Designing a helical minibinder against the putative mRNA interferase YoeB

A tryptophan stands out on one face of the putative mRNA interferase YoeB from Bacteroidota. It lies in a loop that continues through a tyrosine into a largely polar stretch, near strands bearing nonpolar side chains and a helix close to the N-terminus. A 71-residue minibinder is designed against this face. All structures and binding effects here are computed estimates and would need confirming by experiment.

The target sequence is: MTYNIFVSPIAENDIIRHKKDGQVKIVKKIDQLFSDIENNPFKGIGKPEQLNWYKLSRDSLEMWSRRIDKKHRLIYEVNRESGMVKILSAYGHYDDK

The starting binder is: MSYEDLSPEGKEIVDKLAELRREFGFQETVDRAQDIVEQSNEKSAEEMEEIASEAFRVFIEIAEEEEEEEQ

A model of the two together, with the target as the first chain:
């Protein structure tokens, strides 16, 4: 069984922003990432990386990141029990210049 | 859980995260969140872990509500 994706208001606005900016390649990459995440949220394209903010607890949010491009990441939360993925953010990235 | 239910330490964490989000945006705030939590208190790692986890969930909920209002 694959995972079901829900897009948060934050990520929805991020995607709208990319569309308004004419970023066709970014929008297509996000679609590819969604399909890949539905198949397997833990492995695949975009160098999936778990964002374990609280390394000492297994009760922490299970958050993951995938690369959209050099400037942008897709951040999402995985719920293994419900089979749901919530897309939290699709714009920006911490990138020290 | 709501902001009002948080401990004073949890509220401080949410306030700092919200300030960062206003200045730098959601993703940079998430990337920096661990550093903020680790700098905020000298409590045990186990105690801070629960407080920080609750605060972070509240921060995300507030951010989602604010973004939804823009729609």

The binder engages mainly through its second and third helices. From helix 2, F26 rests on the target's I10, L88 and S89, while Q27 reaches the region around target S89. From helix 3, F56 covers the tryptophan, target W53, along with Y54 and M63, and E64 pairs with target K86. Every replacement is made in the binder, on the running best, which at first is the starting design.

Introducing I60W/E64I into the binder sharply lowers its predicted affinity. In the starting design, I60 lies against target L88, and E64 touches target I10 and forms the salt bridge with K86. The variant cannot be placed reliably on the target. Tryptophan may be too bulky beside L88, and isoleucine cannot pair with lysine, but the two effects are not separable.

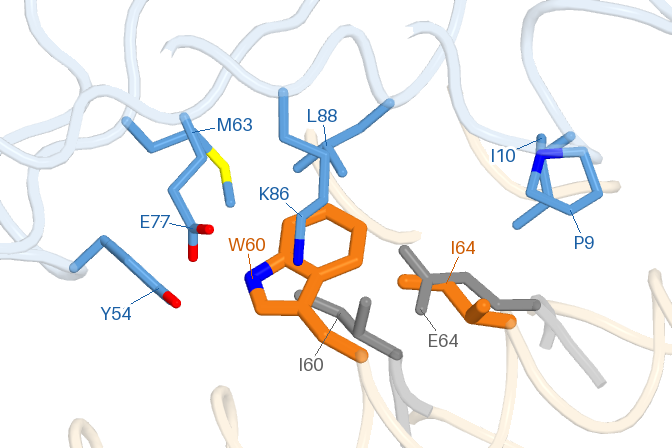
I60W and E64I near target I10, K86 and L88, with old side chains in gray, new ones in orange and target residues in blue. Dashes in these pictures mark polar contacts in a single prediction; a bond that most other predictions lack is treated as absent in the text.

Modelled binding strength for R32L/A52R/E67F seems level with the running best, which stays in place. L32 leans on target Y94 as arginine did, while R52 gives up alanine's contact with target Y54 and only grazes W53. F67 still covers target P9 and I10 but trades a hydrogen bond to N13 for packing. Either these positions are tolerant or gains and losses cancel.

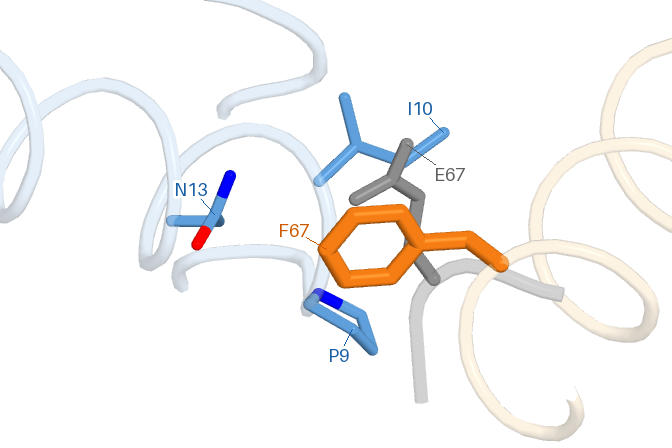
E67F beside target P9, I10 and N13.

As a result of F26H/F56Y/A63V, predicted affinity decreases steeply. No dependable pose emerges, so the new contacts are unknown. Both phenylalanines sat on largely nonpolar target surface, where the polar groups of histidine and tyrosine may be costly to bury. Valine also adds bulk where A63 just reached target I10.

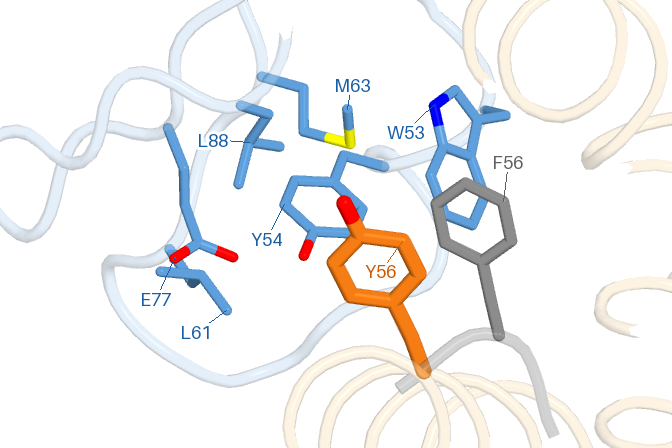
F56Y among target W53, Y54, L61 and M63.

The binder next receives Q27A/E49G/E68A, and the computed outcome is an improvement. Q27 hydrogen-bonded to target S89 and the backbone of R73, whereas A27 simply touches G92. G49 gives up packing against target Y54 and L56, A68 stays on target P9, and binder E64 now reaches P9 and S8. Lost contacts do not readily explain a gain, though shorter side chains may let the helices settle better. All three replacements are carried forward.

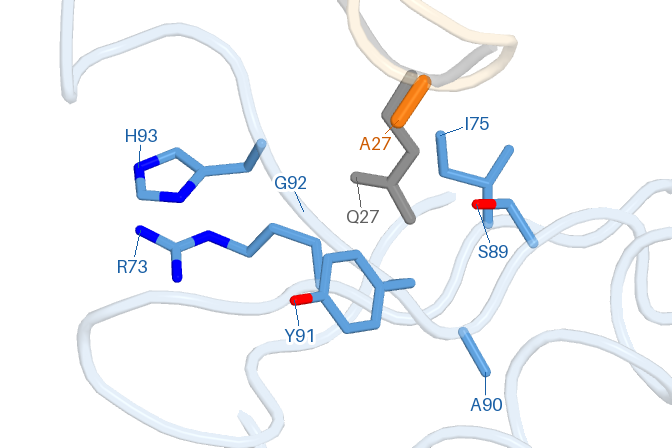
Q27A near target R73, I75, S89 and G92.

Introducing F26V/A52F weakens predicted binding. V26 keeps target I10 and S89 but falls short of L88, which binder I60 also loses. F52 reaches target W53, where alanine had no stable contact, and binder D31 and E50 gain hydrogen bonds to target H93 and S57. These additions apparently do not make up for uncovering L88.

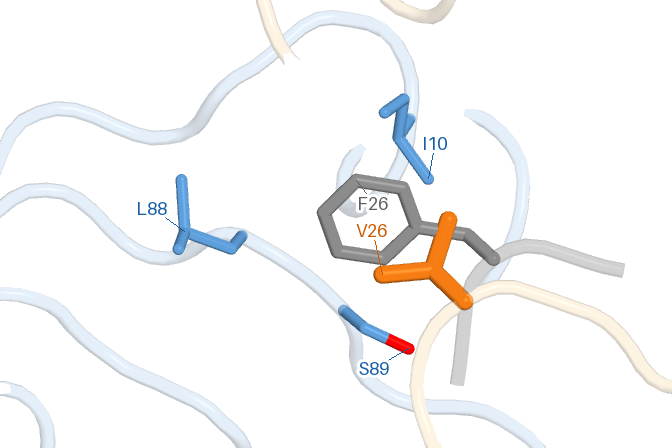
F26V facing target I10, L88 and S89.

For A27M/F56G/Q71M, computed binding strength seems lower than for the running best. M27 extends beyond target G92 to R73 and I75, and M71 lies against target E12 and N13 without glutamine's hydrogen bond to N13. G56 hardly meets the target, where phenylalanine covered W53, L61 and M63. The missing ring is a likely cost, and glycine may also loosen helix 3.

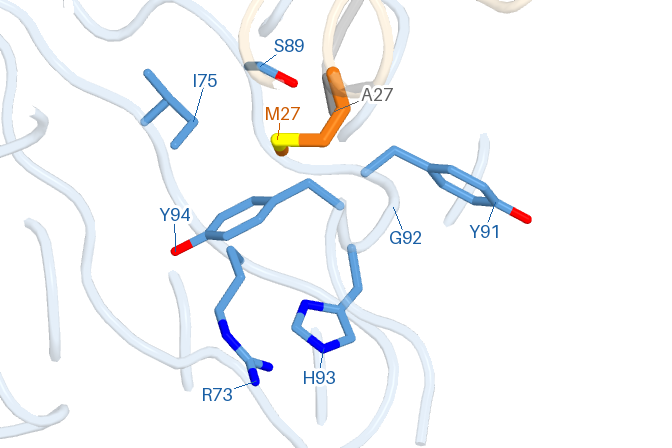
A27M beside target R73, I75 and G92.

With S53D/E67A, predicted affinity increases greatly. Binder S53 only brushed the target loop, but D53 hydrogen-bonds to target S57 and the backbone of R58 and D59. A carboxylate suits a loop that offers backbone NH groups, which plausibly outweighs the like charge of target D59 nearby. A67 loses a side-chain hydrogen bond to target N13 but keeps the backbone one and its packing on P9 and I10. Binder Q34 also gains hydrogen bonds to the backbone of target W53 and K55, and F26 reaches target I75. The pair joins the running best.

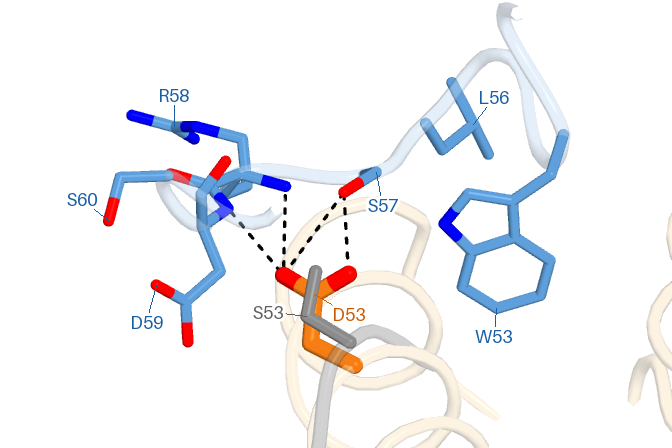
S53D against the target loop at S57, R58 and D59.

Another change is F56Y/I60A/E64D, and the modelled outcome is a large decline. Y56 meets the same target residues as phenylalanine, but A60 no longer reaches target L88. D64 keeps the salt bridge with target K86 while losing its packing on I10 and K86. Binder Q34 loses its backbone bond to target W53, and binder E38 its salt bridge to K55. Keeping the charge at position 64 is not enough here, perhaps because the shorter side chains leave gaps.

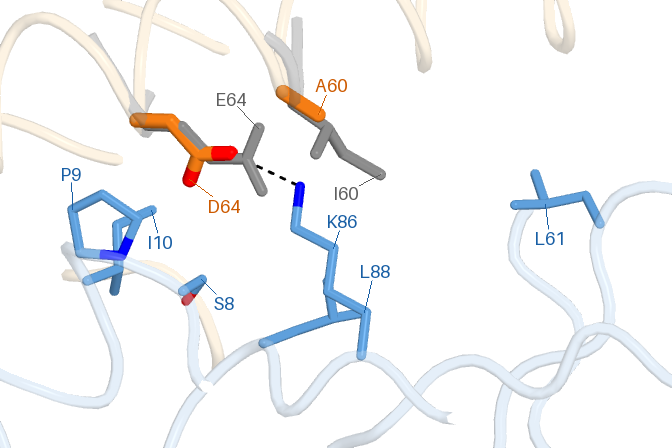
I60A and E64D near target P9, I10, K86 and L88.

Introducing F26I/E64A lowers expected affinity substantially. I26 holds target I10 and S89 but misses I75 and L88, suggesting that a branched aliphatic side chain cannot span what the ring does. A64 touches only target P9, with no salt bridge to K86. The binder's Q34 backbone bond and E38 salt bridge disappear again, so the disturbance seems to spread across the site.

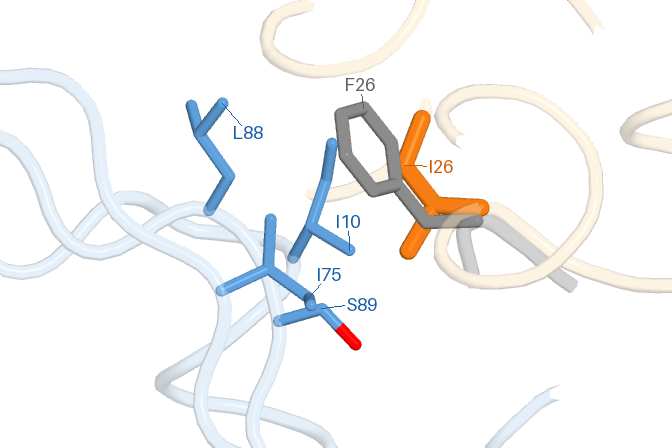
F26I facing target I10, I75, L88 and S89.

Predicted binding for R21Q/R57K seems weaker than for the running best. Q21 in helix 1 skims target I10 just as arginine did, and binder K57 keeps the packing against target L61. The contacts do not explain this decline.

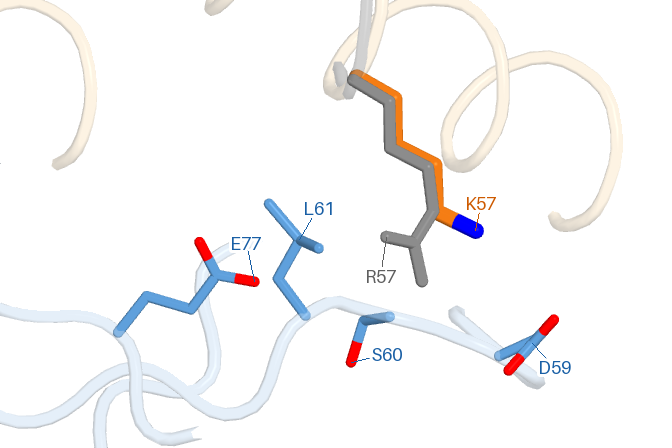
R57K near target D59, S60 and L61.

As a result of E46Y/D53Y/F56L, computed affinity falls a long way. Y46 gains packing on target L56. Binder Y53 lies along target D59, S60 and L61 and keeps a hydrogen bond to the D59 backbone, but those to S57 and R58 are gone. The leucine at binder position 56 misses target M63, and binder Q34 loses its bonds to the target backbone. Added packing appears to be a poor substitute for hydrogen bonds along this loop.

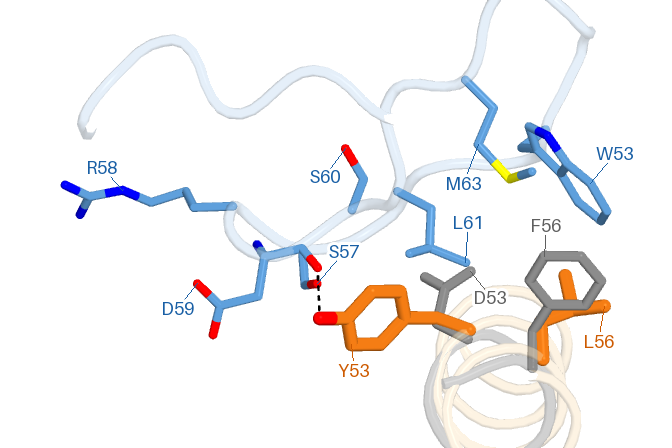
D53Y and F56L near target W53, S57, R58, D59, L61 and M63.

The replacements Q34P/D53S bring a predicted decline. P34 touches target W53 but loses glutamine's hydrogen bonds to the backbone of W53 and K55, along with its packing on Y54 and K55. Proline has no backbone NH and may also distort helix 2. Binder S53 only grazes target L56, so both helices lose their polar hold on the loop.

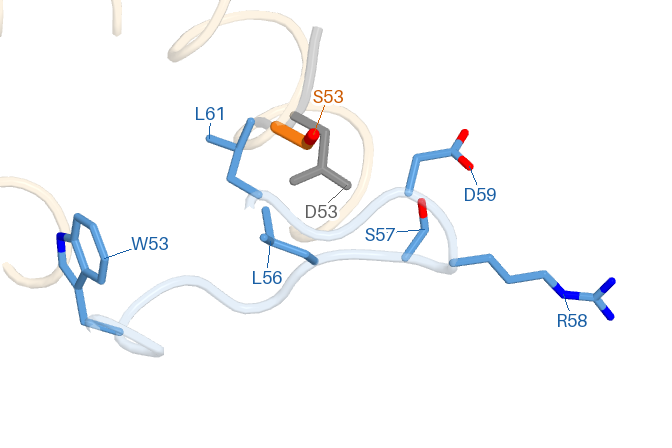
D53S beside target L56, S57, R58 and D59.

Introducing A45P/F59Y raises the binder's predicted affinity. P45 rests on target L56, which alanine scarcely reached, and its place near the start of helix 3 is one where proline is usually tolerated. Y59 contacts target W53, where phenylalanine made no lasting contact. Binder F26 and V30 also close on that tryptophan, although A52 leaves it and F56 shifts from target L61 toward Y54. Fuller enclosure of W53 may explain the gain, and both replacements are kept.

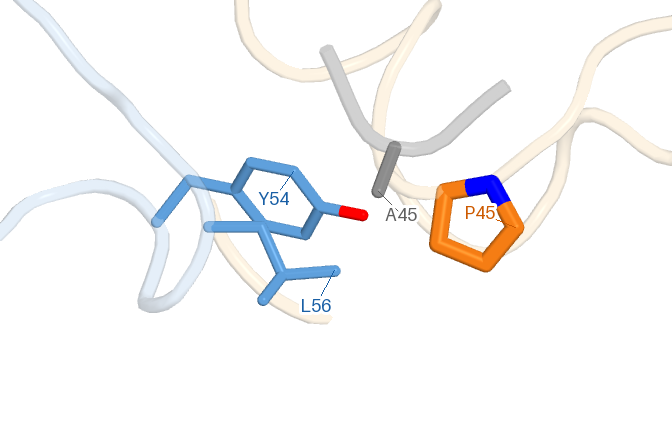
A45P next to target Y54 and L56.

Binding strength for E19K/D53S is modelled as lower than for the running best. Neither residue at binder position 19 holds a contact with the target. Binder S53 hydrogen-bonds to target S57 and D59 but loses the bond to the R58 backbone, and binder F26 and Q34 lose contacts with target W53. Serine seems only a partial substitute for aspartate, though an indirect effect of the charge reversal at 19 is possible.

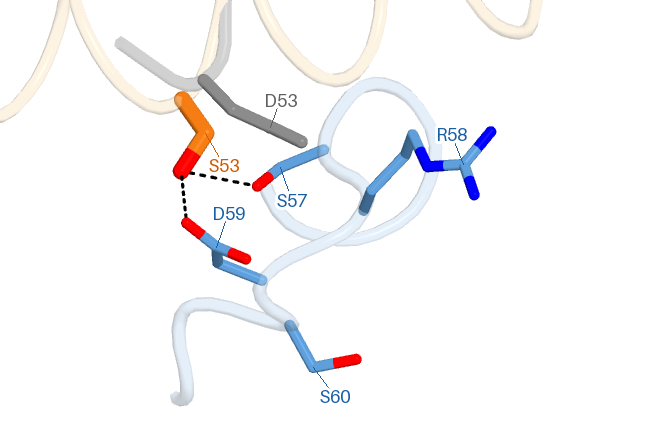
D53S alongside target S57, R58, D59 and S60.

With F26S/D53W, expected affinity drops sharply. The variant has no trustworthy pose. Serine removes the ring that spanned target I10, W53, I75, L88 and S89, while tryptophan puts a large aromatic group where a small carboxylate bonded to the target loop. Either could account for the loss.

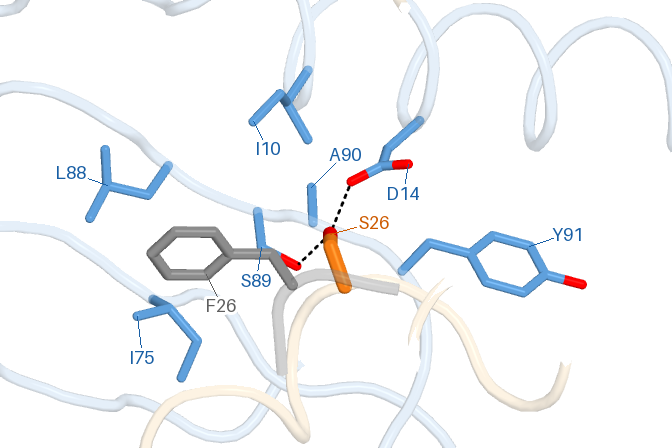
F26S near target I10, I75, L88 and S89.

The binder is changed by A52G/D53S/R57H, and the computed outcome is a steep decline. G52 loses alanine's faint contact with target Y54, and binder S53 makes none of the aspartate's hydrogen bonds. In the running best, binder R57 packs on target L61, forms a salt bridge with D59 and bonds to its backbone, whereas H57 merely brushes L61. Shorter and mostly neutral, histidine seems ill suited to that role. Binder F26 and V30 also leave target W53.

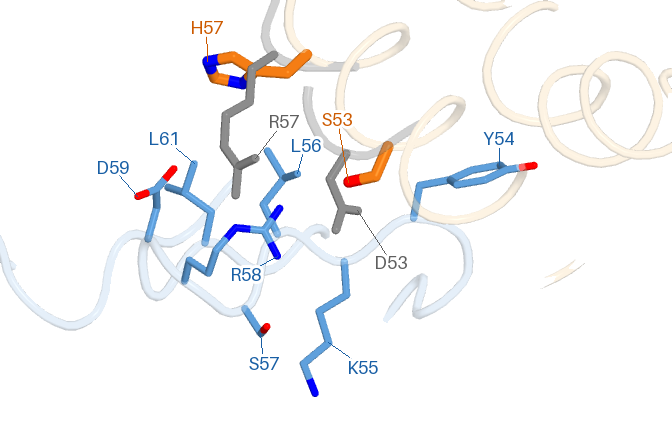
D53S and R57H near target S57, R58, D59 and L61.

Introducing R21F/D53S greatly reduces predicted affinity. The model finds no reliable placement for this variant. Binder R21 had only a glancing contact with target I10, so the loss of the aspartate's hydrogen bonds is a natural suspect. Other D53S variants do retain a pose, however, so phenylalanine in helix 1 may contribute.

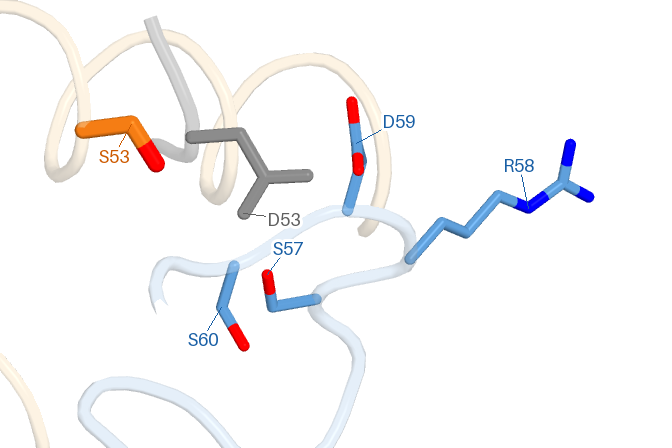
D53S near target S57, R58 and D59, with the variant superimposed on the earlier design's pose.

The best design overall carries Q27A/A45P/E49G/S53D/F59Y/E67A/E68A. It is predicted to bind far better than the starting binder, and its interface is modelled with confidence.

Its sequence is: MSYEDLSPEGKEIVDKLAELRREFGFAETVDRAQDIVEQSNEKSPEEMGEIADEAFRVYIEIAEEEAAEEQ

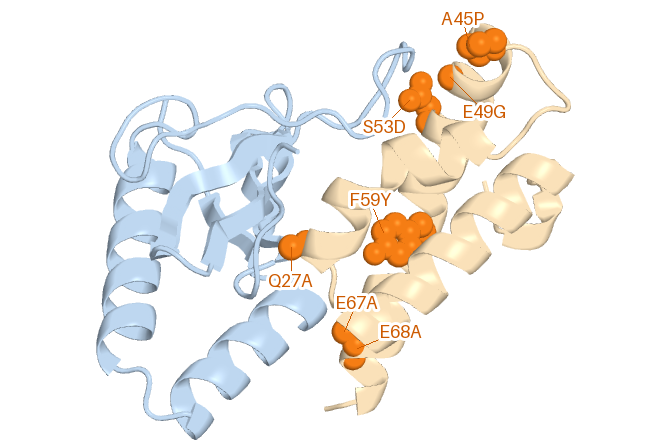
The final complex, with the target in pale blue, the binder in pale orange and side chains that differ from the start as orange spheres.

Because replacements were always made in groups, the preferences of this target are inferred from patterns across variants. The predictions favor a close nonpolar enclosure of target W53, supplied by binder F26, V30, A33, F56, Y59 and I60. Phenylalanine at 26 also spans target I10, I75 and L88, and isoleucine at 60 helps cover L88. Every variant that alters binder position 26, 56 or 60 fares worse, whether the new residue is smaller, larger or more polar.

Around that core, the predictions favor specific polar partners. Binder D53 bonds to the target loop from S57 to D59, binder R57 pairs with target D59, and binder Q34 holds the backbone of target W53 and K55. At binder position 64, glutamate both pairs with target K86 and packs on I10. Small residues suffice at binder positions 27, 49, 67 and 68, and proline fits at 45 against target L56. The changes to avoid are serine or an aromatic residue at binder position 53, proline at 34, shorter side chains at 57 or 64, and anything that uncovers target W53 or L88.